# Side-chain substitutions in a nanobody against the modulator of Rho-dependent transcription termination

The target was the modulator of Rho-dependent transcription termination from Pseudomonadota.

Target sequence: MSKSAISCNLHDYVEIACLYHYQVKLTLRDRQTIEGKAIDTLSSANKCEYLLIDTGQKQQIELNQLKKLQVLTPNARFTEVIF

Starting nanobody, numbered sequentially along the chain: QVQLVESGGGLVQAGGSLRLSCAVSGRTSSIKAVGWFRQAPGKEREFVATIFWRVPFELYADSVKGRFTISRDTAKNMVFLQMNSLKIEDTALYYCAVLTRLRPGGEVRVEDYDYWGQGTQVTVSS

A model of the two together, with the target as the first chain:
């Protein structure tokens, strides 16, 4: 309940990672890291927003839990986003 | 609904420069990208350049890379196309257009753009 929605421009970076199916490394607020292919952005009925990421299995990561997204795909539009 | 008005077209000698402007009005909150397209007589409308609205990314057709620069002023809802080293084959009617939904490859496809201006003529003479 203490986390707010991310800004529109940060959401657009996540959308672009999904658009080009970038391989990404996520650093979460609890310091966990997750690597996988960005697939899509999703919204729940409670208006929470998620990144669908394929790590060998599709997982949903709430955008409010992200601290950093690093792009591993070469020649990408950007290299990292700090949340 | 979004409305677009192009300006800055004209007659210019090969090797010369022109700067096109696109004034965007209406529901600008839905904009994901603004693109420039062109249509020469007897040809289909083709992609020239696009700029994303809320992130600092631009795309260019191979035929204009290094010669054309797209830019934006989101506070004034303006998009610009600086055209340098113009060639006779750049002669065309130039359109700006708005993309409101991101889809793979959609930023360069005519059919994915939702709103279009009337166009401004660029004529390059030898």

All structures and binding outcomes here are computational predictions, and none has been measured.

## Round 1: Arg109 to Leu

Changing Arg109 to Leu in the binder's CDR3 raised predicted affinity. Neither side chain made steady contact with the target, but the surrounding loop changed its interactions. Binder Pro104 now rested against target Asp40, and Gly105 formed backbone-to-backbone hydrogen bonds with target Cys18 and Leu19, while binder Glu107 lost its hydrogen bond to target Tyr20. The benefit was probably indirect, arising from how the loop sat. This design became the baseline.

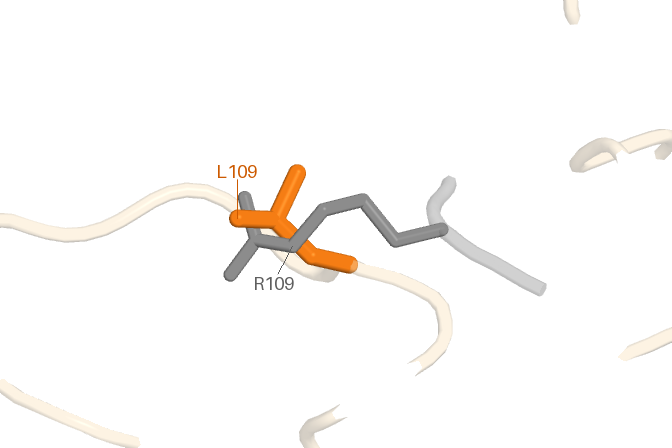
Arg109 to Leu, with no target residue near enough to draw; close-ups show the old side chain in gray, the new in orange and target residues in blue. Here and below, any dashes link polar atoms that lie close in one sampled model; only those that persist from model to model count as bonds in the text.

## Round 2: Phe52 to Pro

Substituting Pro for Phe52 in CDR2 caused a large predicted loss. The phenyl ring had lain against Ile16 in a target helix, and without it no reliable binding pose emerged. Proline offers less hydrophobic surface and restricts the backbone, either of which could have mattered. Phe52 stayed.

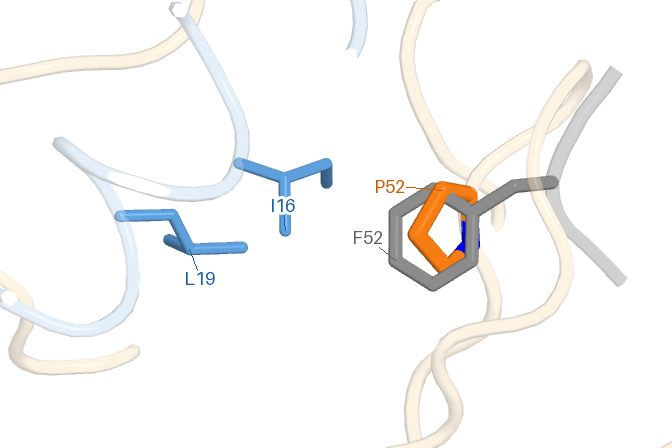
Phe52 to Pro, with target Ile16 and Leu19.

## Round 3: Pro104 to Leu

With Pro104 changed to Leu in CDR3, the modelled interaction got weaker. Leucine contacted target Leu19 and Tyr20, whereas proline had met Asp40. Binder Glu107 recovered its hydrogen bond to Tyr20, but Gly105 lost its backbone bonds to the target. Proline's rigid ring may have held the loop in position for those bonds, so new hydrophobic contact came at a price. The baseline was unchanged.

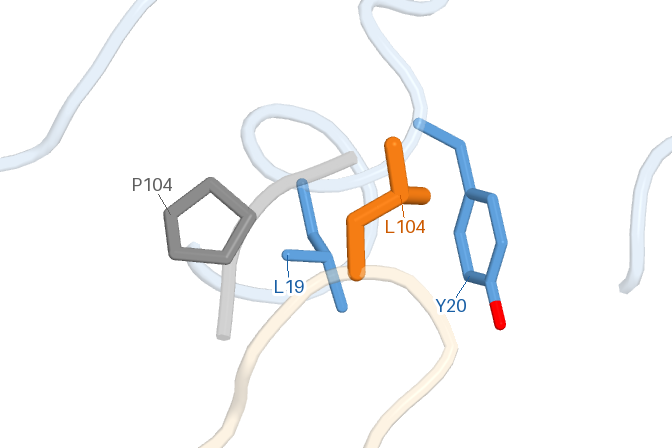
Pro104 to Leu, with the old binder laid onto the new pose beside target Leu19 and Tyr20.

## Round 4: Val55 to Tyr

The CDR2 substitution Val55 to Tyr made a much poorer predicted binder. Valine had sat against Asp12 and Tyr13 on the target helix, and the variant could not be placed with confidence. A large aromatic ring probably did not fit where the compact valine had. Valine was retained.

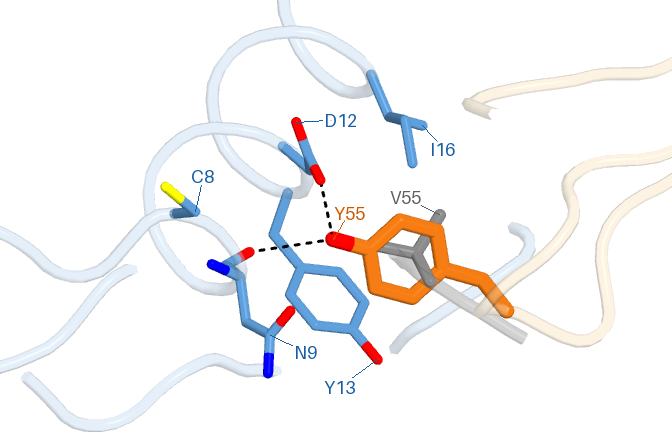
Val55 to Tyr, with target Cys8, Asn9, Asp12, Tyr13 and Ile16.

## Round 5: Phe57 to Gly

When Phe57 in CDR2 became Gly, predicted affinity fell sharply. The ring had bridged target Tyr13 and Ile16 in the helix and Arg77 and Phe78 in a loop. The glycine variant had no dependable pose, plausibly because it left this largely hydrophobic patch uncovered and made CDR2 more flexible. It was dropped.

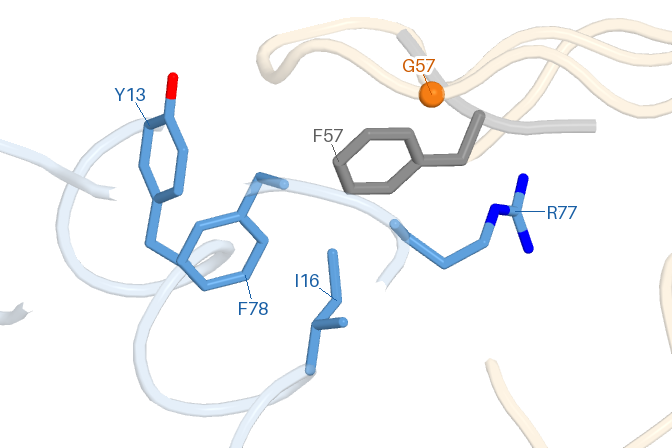
Phe57 to Gly, with target Tyr13, Ile16, Arg77 and Phe78.

## Round 6: Val55 to Ile

Val55 to Ile gave lower predicted affinity. Isoleucine kept the contact with target Tyr13 and reached Ile16, but no longer met Asp12. It differs from valine by only one methylene group, so the result suggested a site sensitive to size, even when hydrophobicity and branching were preserved. The baseline kept valine.

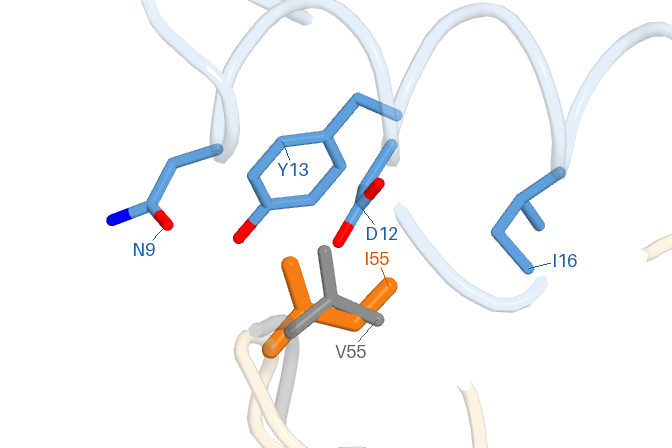
Val55 to Ile, with target Asn9, Asp12, Tyr13 and Ile16.

## Round 7: Arg54 to Trp, Val55 to Leu and Phe57 to Tyr

Together, Arg54 to Trp, Val55 to Leu and Phe57 to Tyr greatly weakened the modelled interaction. Binder Arg54 had lain along target Cys8, Asn9 and Asp12 and formed a salt bridge with Asp12, which neutral tryptophan cannot do. Leucine added bulk where valine had met Asp12 and Tyr13, and tyrosine added a polar hydroxyl to the ring that had covered the patch around target Phe78. No trustworthy pose remained, and the loss could not be assigned to any one substitution. All were discarded.

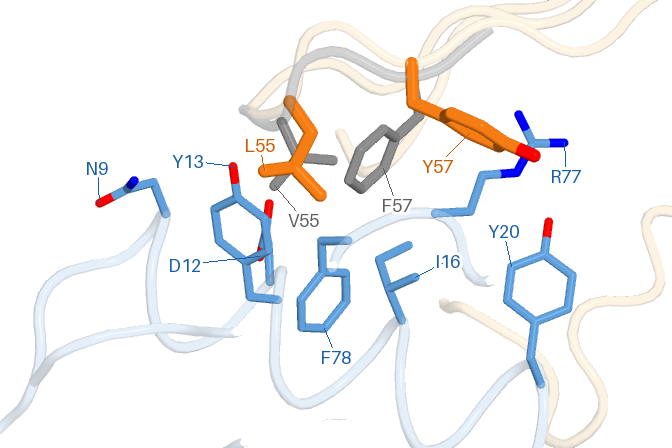
Val55 to Leu and Phe57 to Tyr, laid onto the earlier pose beside target Asn9, Asp12, Tyr13, Ile16, Tyr20, Arg77 and Phe78.

## Round 8: Phe52 to Leu

Predicted affinity was far lower after Phe52 to Leu. Leucine is hydrophobic and lacks proline's backbone restriction, yet it too left the complex without a reliable pose. Taken together, the two variants suggested that the ring's size or flat shape mattered, either against target Ile16 or in supporting the binder's own loops. Phenylalanine remained.

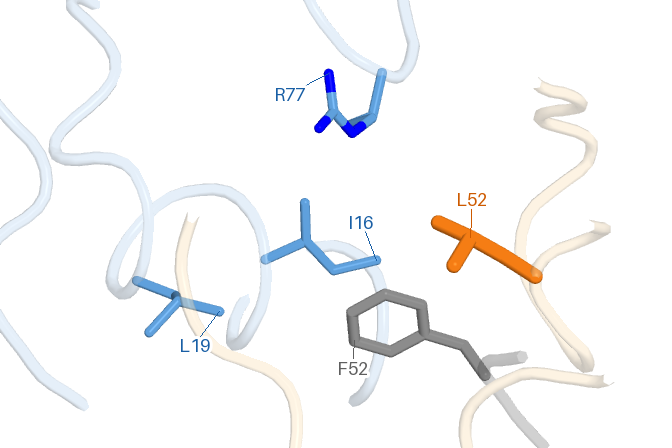
Phe52 to Leu, with target Ile16, Leu19 and Arg77.

## Round 9: Pro104 to Lys

Replacing Pro104 with Lys brought a predicted loss. Lysine hydrogen-bonded to target His21 and gave up proline's contact with Asp40, forming no salt bridge to that acid. As in round 3, binder Glu107 regained its bond to target Tyr20 while the Gly105 backbone bonds disappeared. Seeing the same exchange with such different side chains supported the idea that proline shaped the loop, and it was kept.

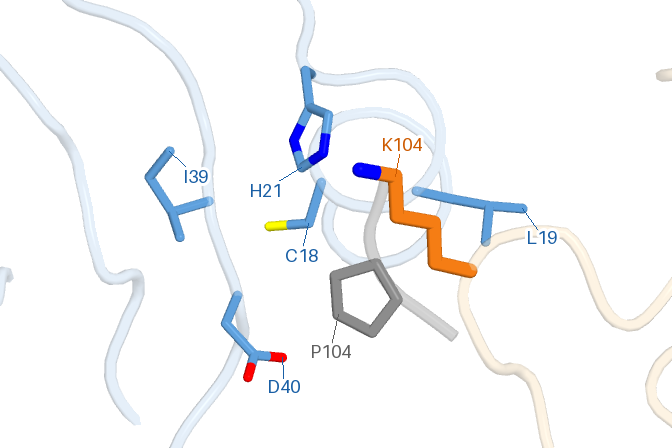
Pro104 to Lys, with target Cys18, Leu19, His21, Ile39 and Asp40.

## Round 10: Phe57 to Lys

Phe57 to Lys sent predicted affinity down steeply. The variant had no well-defined pose from which to read new contacts. Lysine would have brought a positive charge to the surface formed by target Tyr13, Ile16, Arg77 and Phe78, where both burial of that charge and repulsion from Arg77 could be costly. The baseline stood.

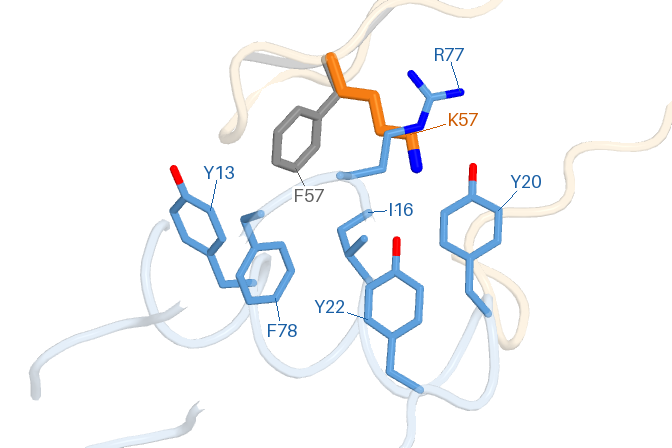
Phe57 to Lys, laid onto the earlier pose beside target Tyr13, Ile16, Tyr20, Tyr22, Arg77 and Phe78.

## Round 11: Val55 to Ala

The modelled interaction weakened with Val55 to Ala. Alanine still touched target Tyr13 but lost Asp12. Since the larger isoleucine and tyrosine had also scored below valine, this site seemed to need an intermediate size, enough to fill the space without crowding the helix. Alanine was not carried forward.

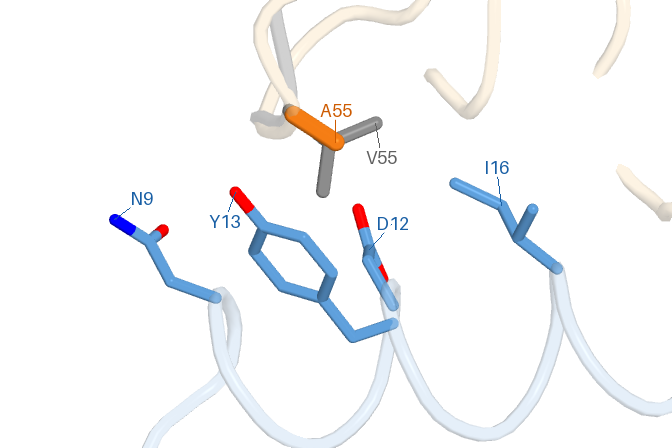
Val55 to Ala, with target Asn9, Asp12, Tyr13 and Ile16.

## Round 12: Phe57 to Ile, Leu59 to Ile and Arg103 to Lys

Combining Phe57 to Ile and Leu59 to Ile in CDR2 with Arg103 to Lys in CDR3 produced a predicted gain. Binder Ile57 retained target Tyr13, Arg77 and Phe78 but lost Ile16. Ile59 settled against Arg77, whereas leucine had only grazed it and Tyr20. Lys103, like the arginine before it, scarcely reached target Leu19.

Elsewhere in the binder, Val55 exchanged target Asp12 for Asn9, Gly106 gained a backbone-to-backbone hydrogen bond with Leu19, and Val108 came against that leucine. No substitution could be credited alone, although position 57 evidently did not require an aromatic ring in this setting. All three entered the baseline.

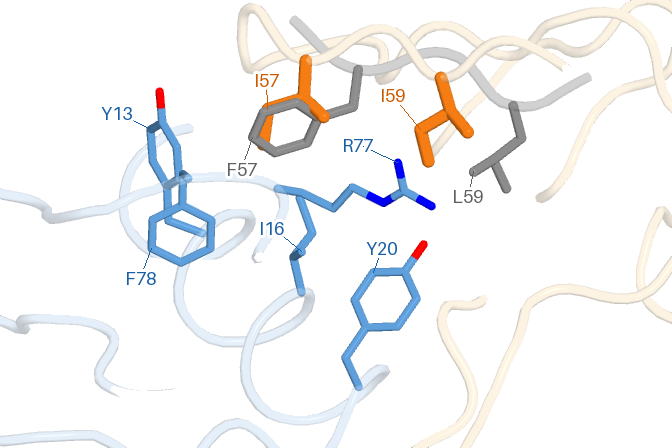
Phe57 to Ile and Leu59 to Ile, with target Tyr13, Ile16, Tyr20, Arg77 and Phe78.

## Round 13: Ile57 to His

Ile57 to His yielded a far poorer predicted binder. Histidine touched and hydrogen-bonded to target Tyr20 and Arg77, but abandoned Tyr13 and Phe78. Binder Val55 shifted from target Asn9 to Ile16, Ile59 lost Arg77, and Gly106 lost its backbone bond to Leu19. The new polar interactions apparently could not compensate for the lost hydrophobic packing and disturbed neighbors. Isoleucine stayed.

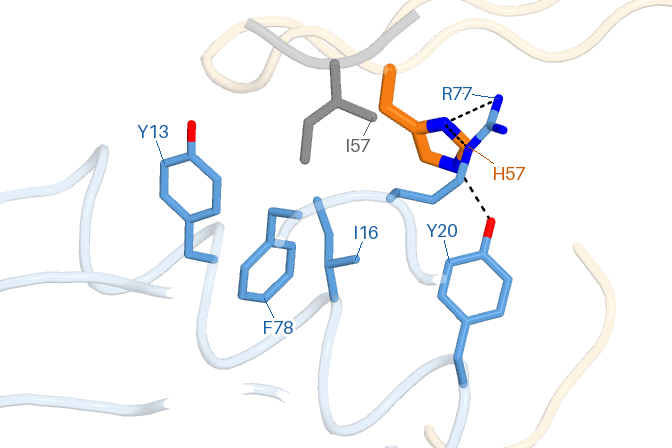
Ile57 to His, with target Tyr13, Ile16, Tyr20, Arg77 and Phe78.

## Round 14: Val108 to Met

Predicted affinity rose when Val108 in CDR3 was changed to Met. Both side chains rested on target Leu19, and binder Gly106 lost its backbone bond to that residue, so the contacts alone did not explain the gain. The longer, more flexible methionine may have fitted the leucine's surface better. This variant became the baseline.

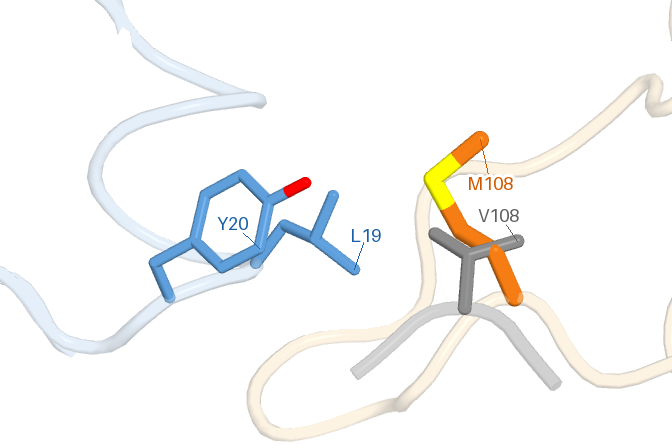
Val108 to Met, with target Leu19 and Tyr20.

## Round 15: Arg54 to Ala, Val55 to Asn and Gly106 to Ala

Arg54 to Ala, Val55 to Asn and Gly106 to Ala jointly caused a large predicted loss. Alanine at 54 could supply neither arginine's salt bridge to target Asp12 nor its reach along Cys8 and Asn9. Asparagine put a polar amide where valine had met Asn9 and Tyr13, and Ala106 restricted a CDR3 position that had only brushed target Leu19. The resulting pose was too uncertain to interpret, and the effects could not be separated. None was kept.

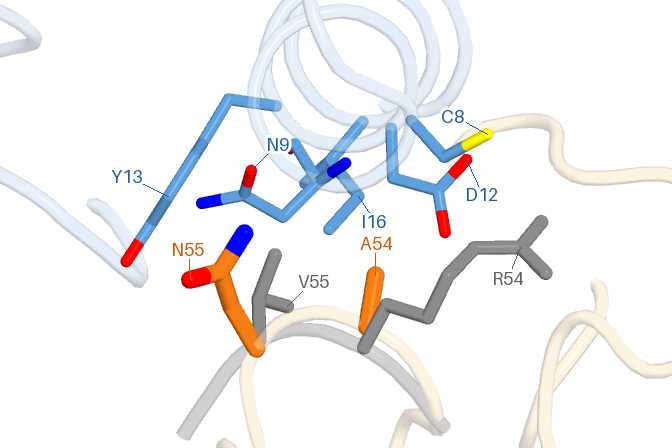
Val55 to Asn and Arg54 to Ala, laid onto the earlier pose beside target Cys8, Asn9, Asp12, Tyr13 and Ile16.

## Round 16: Gly105 to Phe

Changing Gly105 to Phe lowered predicted affinity. The backbone bonds to target Cys18 and Leu19 survived, and the ring added contacts with His21, Lys37 and Ile39, so the loss was not evident from the contacts. Glycine can adopt backbone angles that strain other residues, which may have mattered more than the extra packing. The baseline retained glycine.

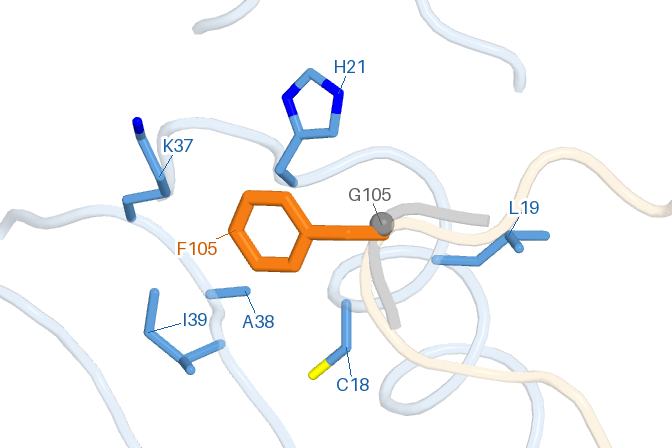
Gly105 to Phe, with target Cys18, Leu19, His21, Lys37, Ala38 and Ile39.

## Round 17: Ile59 to Val

With Ile59 shortened to Val, the modelled interaction became much weaker. Both residues lay against target Arg77, leaving the size of the loss unexplained. The extra carbon present in isoleucine and in the original leucine may have helped cover the arginine's aliphatic stem or support CDR2. Valine was set aside.

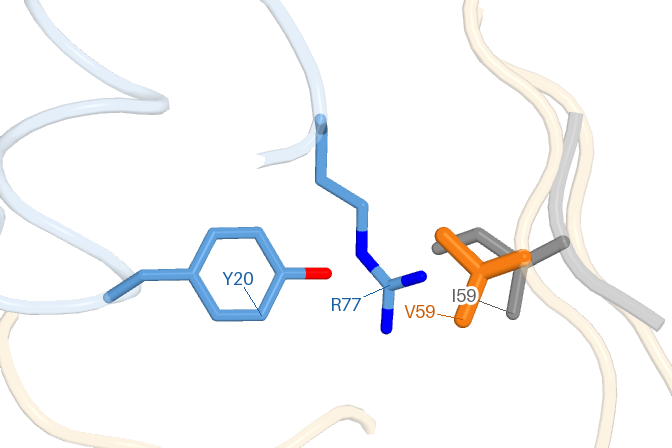
Ile59 to Val, with target Tyr20 and Arg77.

## Round 18: Ile57 to Asp

Ile57 to Asp led to a steep fall in predicted affinity. In this baseline, isoleucine contacted target Arg77 and Phe78. Aspartate might in principle have paired with the arginine, but no convincing pose emerged. Along with the glycine, lysine and histidine results, this suggested that the site needed nonpolar bulk. The substitution was not adopted.

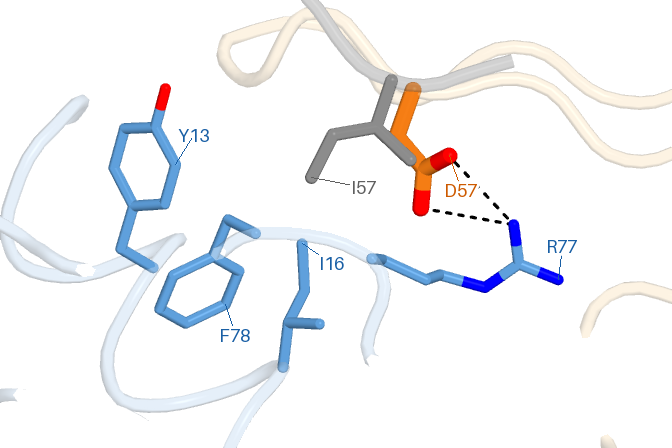
Ile57 to Asp, with target Tyr13, Ile16, Arg77 and Phe78.

## The resulting design

The best design came from round 14 and was a far better predicted binder than the starting nanobody, with a confidently modelled interface. It carried Phe57 to Ile, Leu59 to Ile, Arg103 to Lys, Val108 to Met and Arg109 to Leu.

Final sequence: QVQLVESGGGLVQAGGSLRLSCAVSGRTSSIKAVGWFRQAPGKEREFVATIFWRVPIEIYADSVKGRFTISRDTAKNMVFLQMNSLKIEDTALYYCAVLTRLKPGGEMLVEDYDYWGQGTQVTVSS

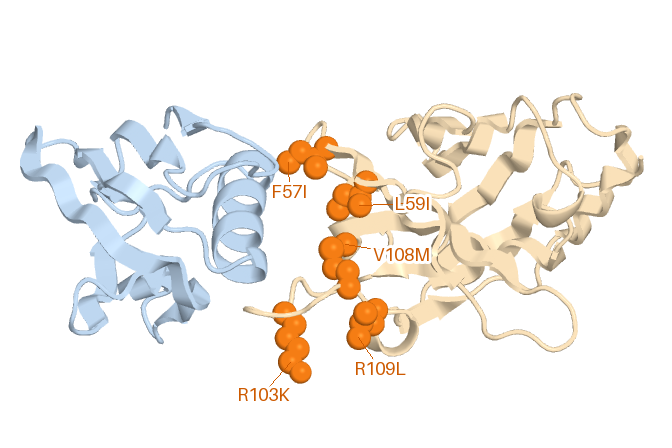
The whole final complex, with the target in pale blue, the binder in pale orange and side chains that differ from the start as orange spheres.

## What this target wants from a binder

The predictions favor positive charge facing the target's acidic helix residues. Binder Lys32 in CDR1 formed salt bridges with Asp12 and Glu15, Arg54 paired with Asp12, and Leu102 lay against Glu15. Their individual importance remains an inference, since Lys32 and Leu102 were never varied and Arg54 changed only in combinations.

In CDR2, the predictions favor closely fitted hydrophobic side chains: Phe52 against target Ile16, Val55 against Asn9 and Tyr13, Ile or Phe at 57 against Arg77 and Phe78, and Ile59 against Arg77. They argue against losing the ring at 52, resizing 55, shortening 59, or putting glycine, histidine or a charged residue at 57.

In CDR3, they favor Pro104 against target Asp40, Gly105 bonding to the backbone of Cys18 and Leu19, Met108 on Leu19, and Leu over Arg at 109, away from the contact surface. Replacing Pro104 or Gly105 is disfavored even when it creates new contacts, probably because this part of the interface depends on the shape of the loop.